Designing a nanobody against a four-helix bundle protein

The chemical problem at this site was to cover nonpolar side chains on a helical surface without stranding the charged groups among them. The target, a four-helix bundle protein from Segetibacter aerophilus, offered leucines and a phenylalanine close to acidic and basic residues, along with loops whose backbone could form hydrogen bonds. All structures and binding effects described here came from computer prediction, and none from experiment.

Target sequence: MVILGIPIHKTVTKFELQKGTKKFHVDVLKLCTYYPKNAAGYETAKQLIRAAGSVGANYRAACRGKSKADFIYKIEVVLEEADKSLYWLEISKEAELLPLSE

Starting nanobody sequence: EVQLVESGGGLVQAGGFLRLSCELRGSTSFLVLAAWFRQAPGKEREFVAGMGLFPLYAEFVKGRFTISRDNAKSTVYLQMSSLKPEDTAIYFCARLQGPLVSVFPEAYKYWGRGTQVTVSS

Modelled complex:
Amino acid sequence: MVILGIPIHKTVTKFELQKGTKKFHVDVLKLCTYYPKNAAGYETAKQLIRAAGSVGANYRAACRGKSKADFIYKIEVVLEEADKSLYWLEISKEAELLPLSE
Amino acid sequence: EVQLVESGGGLVQAGGFLRLSCELRGSTSFLVLAAWFRQAPGKEREFVAGMGLFPLYAEFVKGRFTISRDNAKSTVYLQMSSLKPEDTAIYFCARLQGPLVSVFPEAYKYWGRGTQVTVSS
């Protein structure tokens, strides 16, 4: 698992991470317009959107953390939700729920 | 066995443009996940940009570089513009181990050989 919980010092700002996670959420919403309109498409898209939204939401919550422990906990949630997002994307590809590339 | 092949480096004048490519050969992943690092002589390898589930850029990039991917070609691109002499370095591609980019070189196991970028004044 990639460790985003490693402190992001002066290399990458909180603003850049919030921008990136927001872009991911928006990209997923756009991607979901391509899912088939059947049970497999609906359920898979729903799960992907939920996980992608949680990445952004939990990262924003981590930025407001009160302690180092609270920050680490919330970053672990971000990592978990990112892994879930990747899983649903892999399932979408393997089950051929989306057209080719995007 | 995953192999990373960088290309697109070269000599360019300040203010110029280059596009670096990183092809991940032997990858079974449908999604190309890779990051770019650079190393100038006498310096440590430093993060430039990475493409995980979303792009991430080092602060010094300041909008000058854009990272993108082409999953069909298993390739990640770094479009570099407004190049400066201090951008001179060997640019290395590294494969992500998970969905999110790390800025630390120690988090990466698979690296390319690097491609030289030289920016003259």
């Amino acid at each position: 698992m990639v460790i985003l919980g490693i402190p992001i010092h002066k290399t990458v700002t909180k603003f850049e991470l919030q921008k990136g996670t927001k872009k991911f959420h928006v990209d997923v919403l756009k991607l979901c317009t391509y899912y088939p309109k059947n049970a497999a498409g609906y359920e898979t898209a729903k799960q992907l959107i939920r996980a992608a939204g949680s990445v952004g939401a939990n990262y924003r919550a981590a930025c407001r953390g009160k302690s180092k422990a609270d920050f680490i906990y919330k970053i672990e949630v971000v990592l978990e939700e990112a892994d879930k997002s990747l899983y649903w994307l892999e399932i979408s590809k393997e089950a051929e729920l989306l057209p080719l590339s995007e | 066995e995953v192999q990373l092949v960088e290309s697109g480096g070269g000599l360019v004048q300040a203010g110029g443009f280059l596009r670096l490519s990183c092809e991940l050969r032997g990858s079974t992943s449908f999604l190309v996940l890779a990051a770019w690092f650079r190393q100038a002589p006498g310096k440590e390898r430093e993060f430039v940009a990475g493409m995980g589930l979303f792009p991430l850029y080092a602060e010094f990039v300041k909008g000058r570089f854009t990272i993108s991917r082409d999953n069909a070609k298993s390739t990640v691109y770094l479009q570099m513009s407004s190049l400066k002499p201090e951008d001179t370095a060997i640019y290395f591609c590294a494969r992500l181990q998970g969905p999110l980019v790390s800025v630390f070189p120690e988090a990466y196991k698979y690296w390319g050989r690097g491609t030289q970028v030289t920016v003259s004044s």

Residues are numbered sequentially along each chain, without an antibody numbering scheme. In the starting model, the binder's CDR1 loop placed Phe30 against target Leu86, Leu89, Glu90 and Lys93. CDR2 covered a patch around target Leu17 and Phe24, while CDR3 lay around target Ala82. Every edit was made to the binder, and each design was compared with the incumbent, the best design up to that point.

1. Editing Phe54 to Leu in CDR2 made predicted binding much weaker. The phenylalanine had rested against target Gly20, Thr21 and Phe24, whereas the leucine design could not be placed reliably on the target. Glycine leaves an open space on a helix surface, and a flat ring probably covered it better than a smaller, branched side chain.

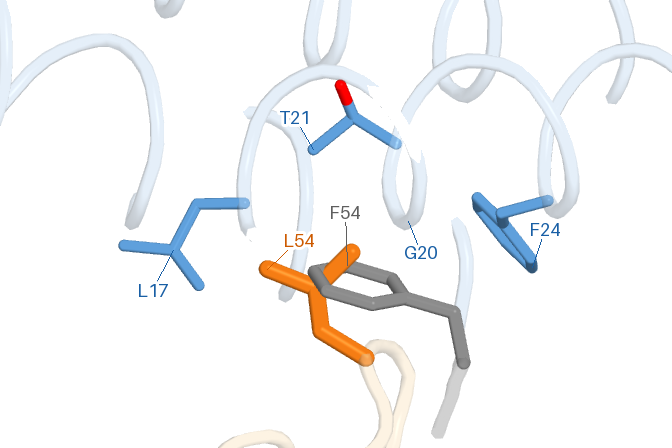
The Phe54 to Leu edit near target Gly20, Thr21 and Phe24, with the old side chain in gray, the new one in orange and target residues in blue. Here and below, any dashes link polar atoms that lie close in one sampled model; a bond that most other predictions lack is treated as absent in the text.

2. With Val103 to Ala in CDR3, predicted affinity was essentially unchanged. Valine had packed against target Thr11, while alanine only grazed His9, Thr11 and Val12. Binder Phe47 also lost contact with target Thr11, and binder Leu56 with target Val12, so this packing seemed to contribute little. The starting design remained the incumbent.

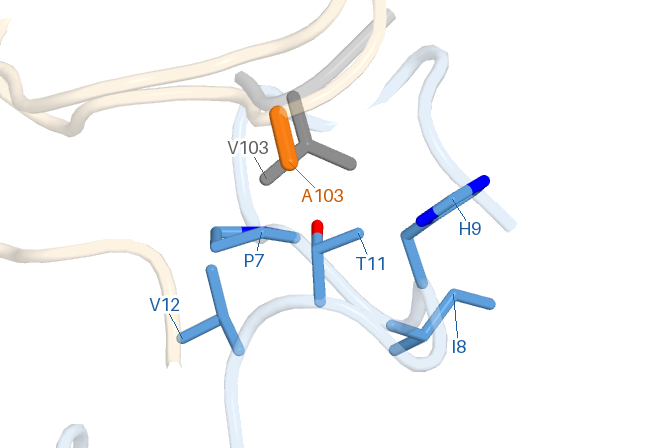
Val103 to Ala, with target His9, Thr11 and Val12.

3. Predicted affinity rose when CDR3 was edited from Gly98 to Arg. Glycine had made no consistent contact, but arginine reached target Met1 and Ile3 and formed a salt bridge with Asp83. Its long chain and positive tip plausibly suited a spot where nonpolar and acidic groups lay together. This design became the incumbent.

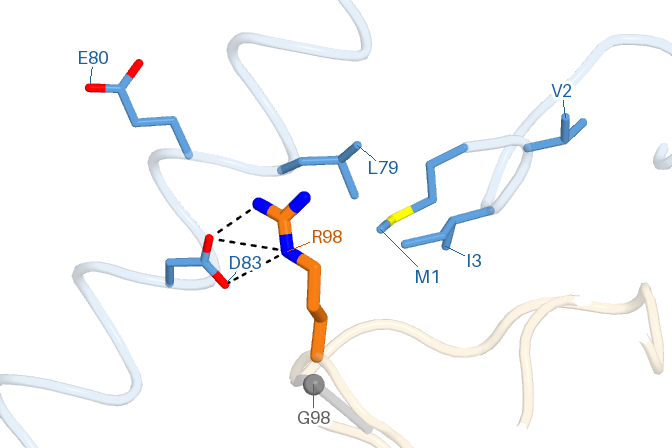
Gly98 to Arg, with target Met1, Ile3 and Asp83.

4. Leu56 to Arg in CDR2 was strongly disfavored by the calculation. Leucine had sat against target Val12 and Leu17, and no dependable binding arrangement emerged with arginine. The likely cost was putting a charge, which is expensive to remove from water, on a hydrophobic patch.

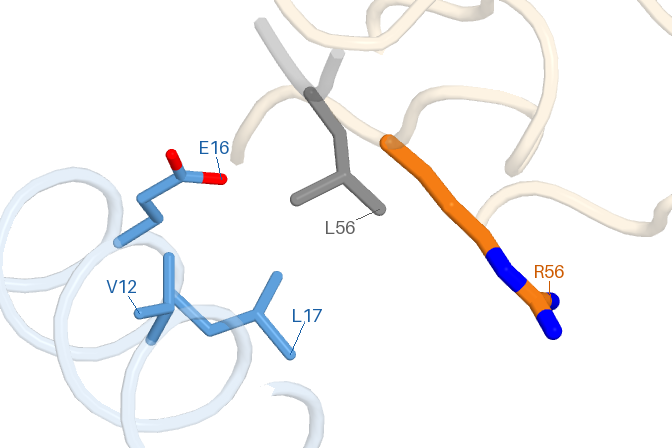
Leu56 to Arg, with target Val12, Glu16 and Leu17.

5. Combining Leu33 to Val in CDR1 with Arg98 to Ser in CDR3 lowered predicted affinity sharply. Leu33 had only brushed target Leu86, whereas Arg98 had supplied packing and the salt bridge to target Asp83. The new complex was too uncertain to interpret. Loss of arginine was the more obvious suspect, but this design could not separate the edits.

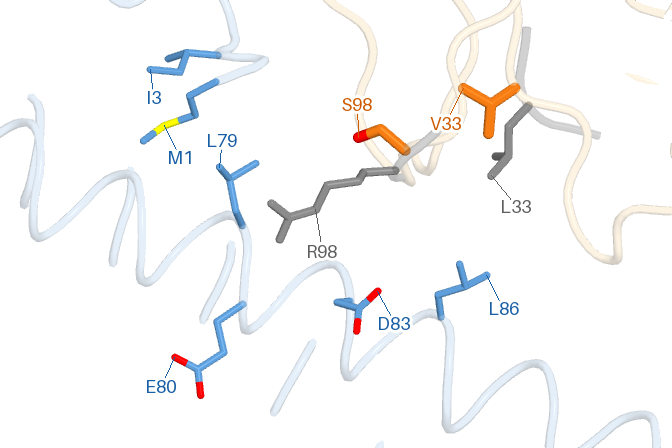
Arg98 to Ser and Leu33 to Val, with target Ile3, Asp83 and Leu86.

6. The pair Phe54 to Tyr and Ser102 to Gly was computed to be unfavorable, and gave no trustworthy model of the complex. Phe54 had covered target Gly20, Thr21 and Phe24, while Ser102 in CDR3 had touched target Ile3 and hydrogen-bonded to the Val2 backbone. The added hydroxyl may have fitted poorly, or glycine may have cost that bond and loosened the loop.

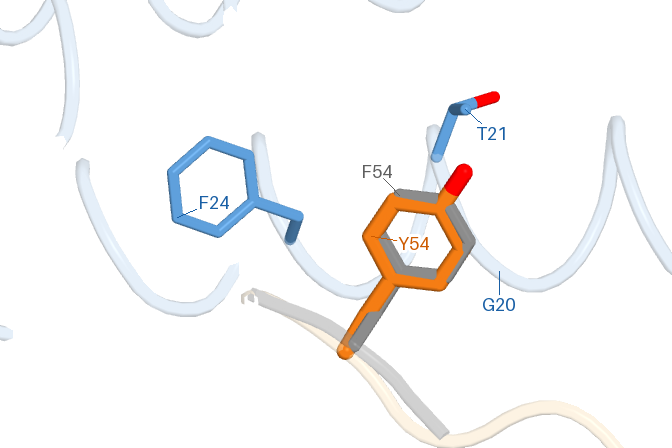
Phe54 to Tyr, with target Gly20, Thr21 and Phe24.

7. Glu59 to Thr in CDR2, together with Ser102 to Leu, left predicted binding about level. Threonine kept the backbone-to-backbone hydrogen bond with target Thr11 and added another bond to that residue's backbone. Leu102 gave up serine's contacts and packed against target Leu4. Binder Leu31 gained target Leu86, while Arg98 lost target Ile3. Gains and losses may have cancelled, and neither edit was kept.

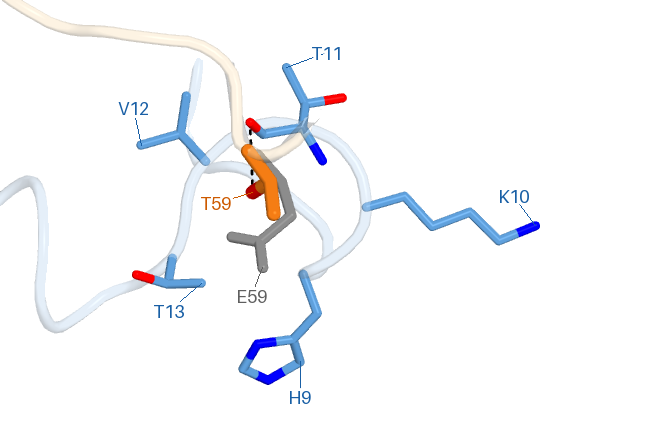
Glu59 to Thr, with target Thr11, Val12 and Thr13.

8. Pro99 to Ala in CDR3 gave stronger predicted binding. Proline had packed against target Ala82, Asp83 and Leu86. Alanine still touched Ala82 and Leu86, and its backbone now hydrogen-bonded to Asp83. Proline lacks a backbone NH, so freeing that donor was a likely source of the gain. Binder Leu53 also gained target Leu86 as Phe30 lost it, and Arg98 packed against target Asp83. Ala99 joined Arg98 in the new incumbent.

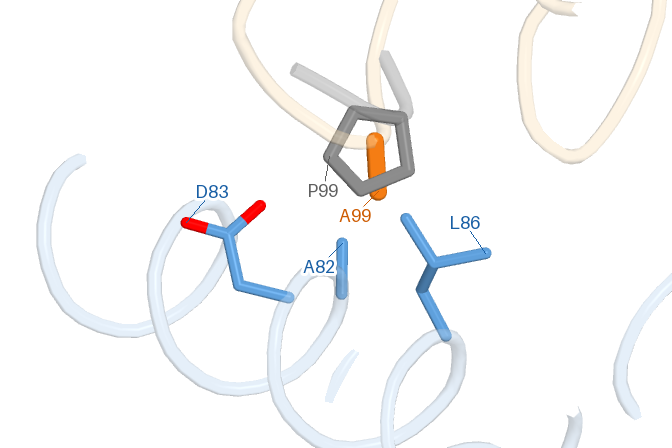
Pro99 to Ala, with target Ala82, Asp83 and Leu86.

9. When Leu56 to Gln was paired with Arg98 to Tyr, predicted affinity fell steeply. In the incumbent, Leu56 touched target Leu17, and Arg98 lay against target Leu79 while forming salt bridges with Glu76 and Asp83. The edited binder had no reliable placement. One edit made a hydrophobic contact polar and the other removed a complementary charge, so either could have been responsible.

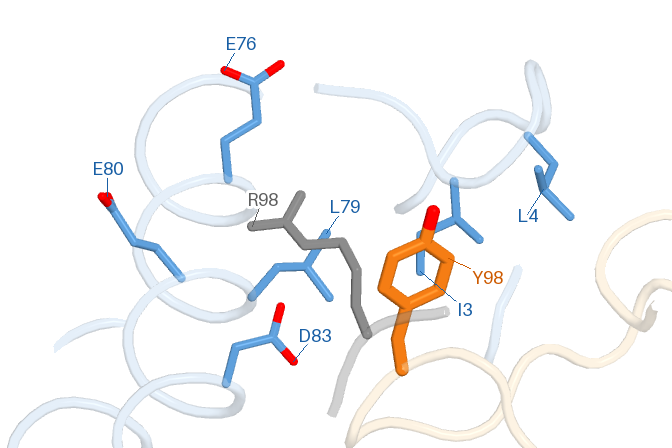
Arg98 to Tyr, with target Glu76, Leu79 and Asp83.

10. Leu31 to Tyr in CDR1, made with Ser102 to Asn, produced much stronger predicted binding. Leucine had scarcely reached target Leu86, but tyrosine spread across Leu86, Leu89, Glu90 and Lys93, with a hydrogen bond from its backbone to Glu90. Serine had by then only grazed target Val2, whereas asparagine packed against Gly5 and hydrogen-bonded to its backbone. A broad ring on the helix and a small amide at the loop both made chemical sense, though their shares of the gain were unknown. Both passed into the new incumbent.

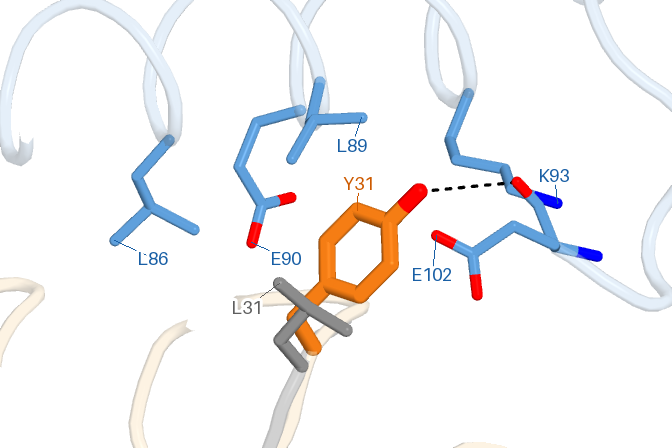
Leu31 to Tyr, with target Leu86, Leu89, Glu90 and Lys93.

11. Ala107 to Leu in CDR3 was neutral in the calculation and was not retained. Alanine had no lasting contact, and leucine just skimmed target Val2. The extra hydrophobic bulk apparently found too little surface to bury.

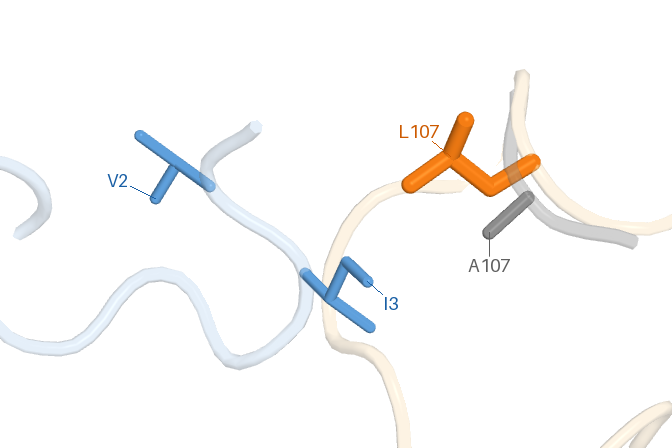
Ala107 to Leu, with target Val2 and Ile3.

12. Tyr31 to Arg with Arg98 to Asn was computed to be highly unfavorable. Arg31 still touched target Leu86 and Leu89, but lost the contacts with Glu90 and Lys93, including the backbone hydrogen bond. Asn98 kept target Leu79 but lacked arginine's salt bridges to Glu80 and Asp83. Both positions lost interactions, so neither could be blamed alone. Notably, placing arginine near target Glu90 did not itself create a salt bridge.

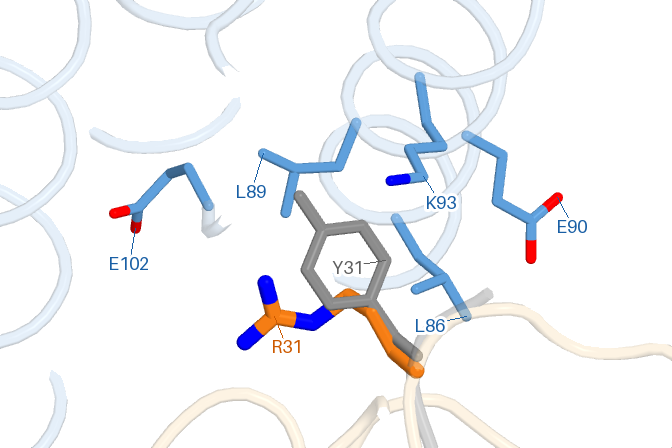
Tyr31 to Arg, with target Leu86, Leu89, Glu90 and Lys93.

13. Predicted binding was weaker with Asn102 to Trp and Phe104 to Tyr, both in CDR3. Tryptophan packed against target Leu4 and Gly5, its hydrogen bond going to the backbone of Leu4 instead of Gly5. Tyr104 bonded to target His9, where phenylalanine had made no regular contact. Binder Leu100 gained target Ile6, but Phe54 lost target Leu17 and Arg98 lost target Leu79. The added bulk may have shifted the binder away from more valuable packing.

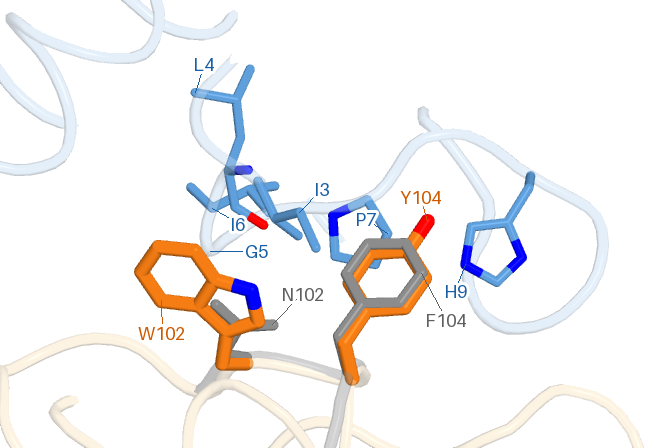
Asn102 to Trp and Phe104 to Tyr, with target Leu4, Gly5 and His9.

14. Phe104 to Ser barely moved predicted affinity, and the incumbent stayed. Phenylalanine had no persistent partner in the incumbent, and serine made only glancing contact with target Val2. Losing a whole ring at no evident cost suggested that this position was peripheral.

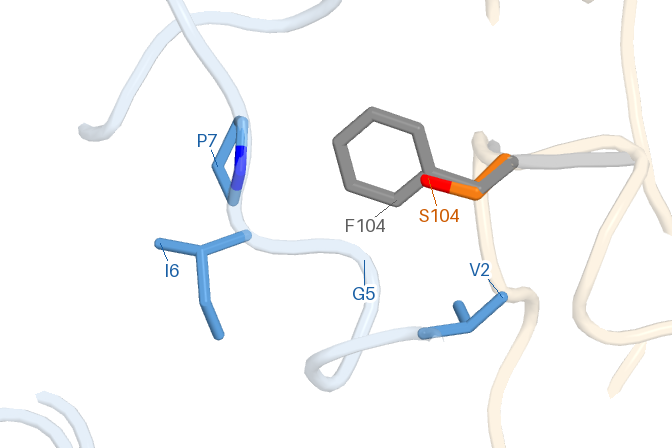
Phe104 to Ser, with target Val2, Gly5 and Ile6.

15. Leu33 to Val, this time alone, made no appreciable difference to predicted binding and was not kept. Leucine had packed against target Leu86, which the shorter valine no longer reached consistently. That contact seemed dispensable, pointing to Arg98 to Ser as the damaging edit in design 5, although the surrounding sequence had since changed.

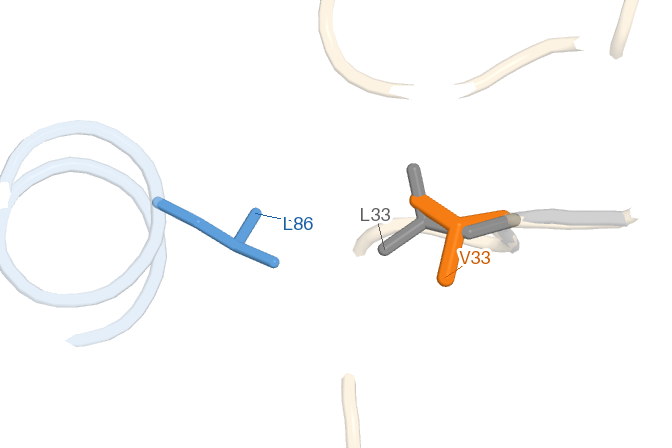
Leu33 to Val, with target Leu86.

16. Ala58 to Pro in CDR2, with Phe104 to Ile, was neither favored nor disfavored by the calculation. Proline packed against target Thr11, which alanine had only brushed, and isoleucine lightly touched target Ile3, where phenylalanine had no stable contact. These small additions at the rim apparently counted for little, and neither was adopted.

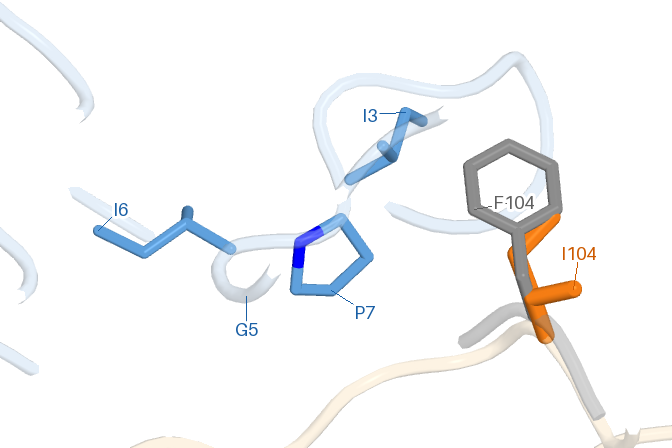
Phe104 to Ile, with target Ile3, Gly5 and Ile6.

The best overall was design 10, carrying Leu31 to Tyr, Gly98 to Arg, Pro99 to Ala and Ser102 to Asn. Its predicted binding was much stronger than that of the starting design, and its interface was modelled with confidence.

Final nanobody sequence: EVQLVESGGGLVQAGGFLRLSCELRGSTSFYVLAAWFRQAPGKEREFVAGMGLFPLYAEFVKGRFTISRDNAKSTVYLQMSSLKPEDTAIYFCARLQRALVNVFPEAYKYWGRGTQVTVSS

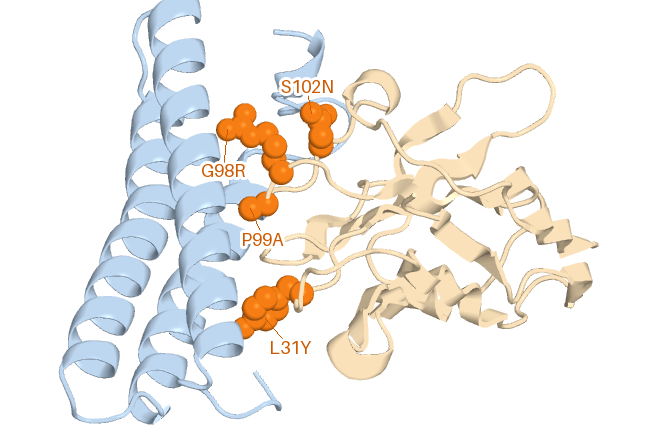
The whole final complex, with the target in pale blue, the binder in pale orange and the side chains that differ from the start as orange spheres.

Along the target helix running through Asp83, the predictions favored a long, positive side chain at binder position 98, within reach of the acidic residues, and a small residue with a free backbone NH at 99. They also favored tyrosine at 31, across target Leu86 to Lys93, together with asparagine at 102, against the target Gly5 backbone, though these were assessed only as a pair. On the neighboring patch, they favored phenylalanine at binder 54 over target Gly20 and Phe24, and leucine at 56 against target Val12 and Leu17. Binder Phe30, Leu53 and Leu100 added packing, and Lys62 formed a salt bridge with target Glu16, but none of these was varied.

The calculations argued against replacing the ring at binder 54 with leucine or putting arginine at 56. Every design that gave up Arg98 also had much weaker predicted binding, and the bulky pairing of Trp102 with Tyr104 was disfavored. Binder positions 33, 58, 59, 103, 104 and 107 tolerated substitutions without benefit, so the predictions favored attending to charge pairing, backbone hydrogen bonds and close packing on the helices over adding light contacts at the rim.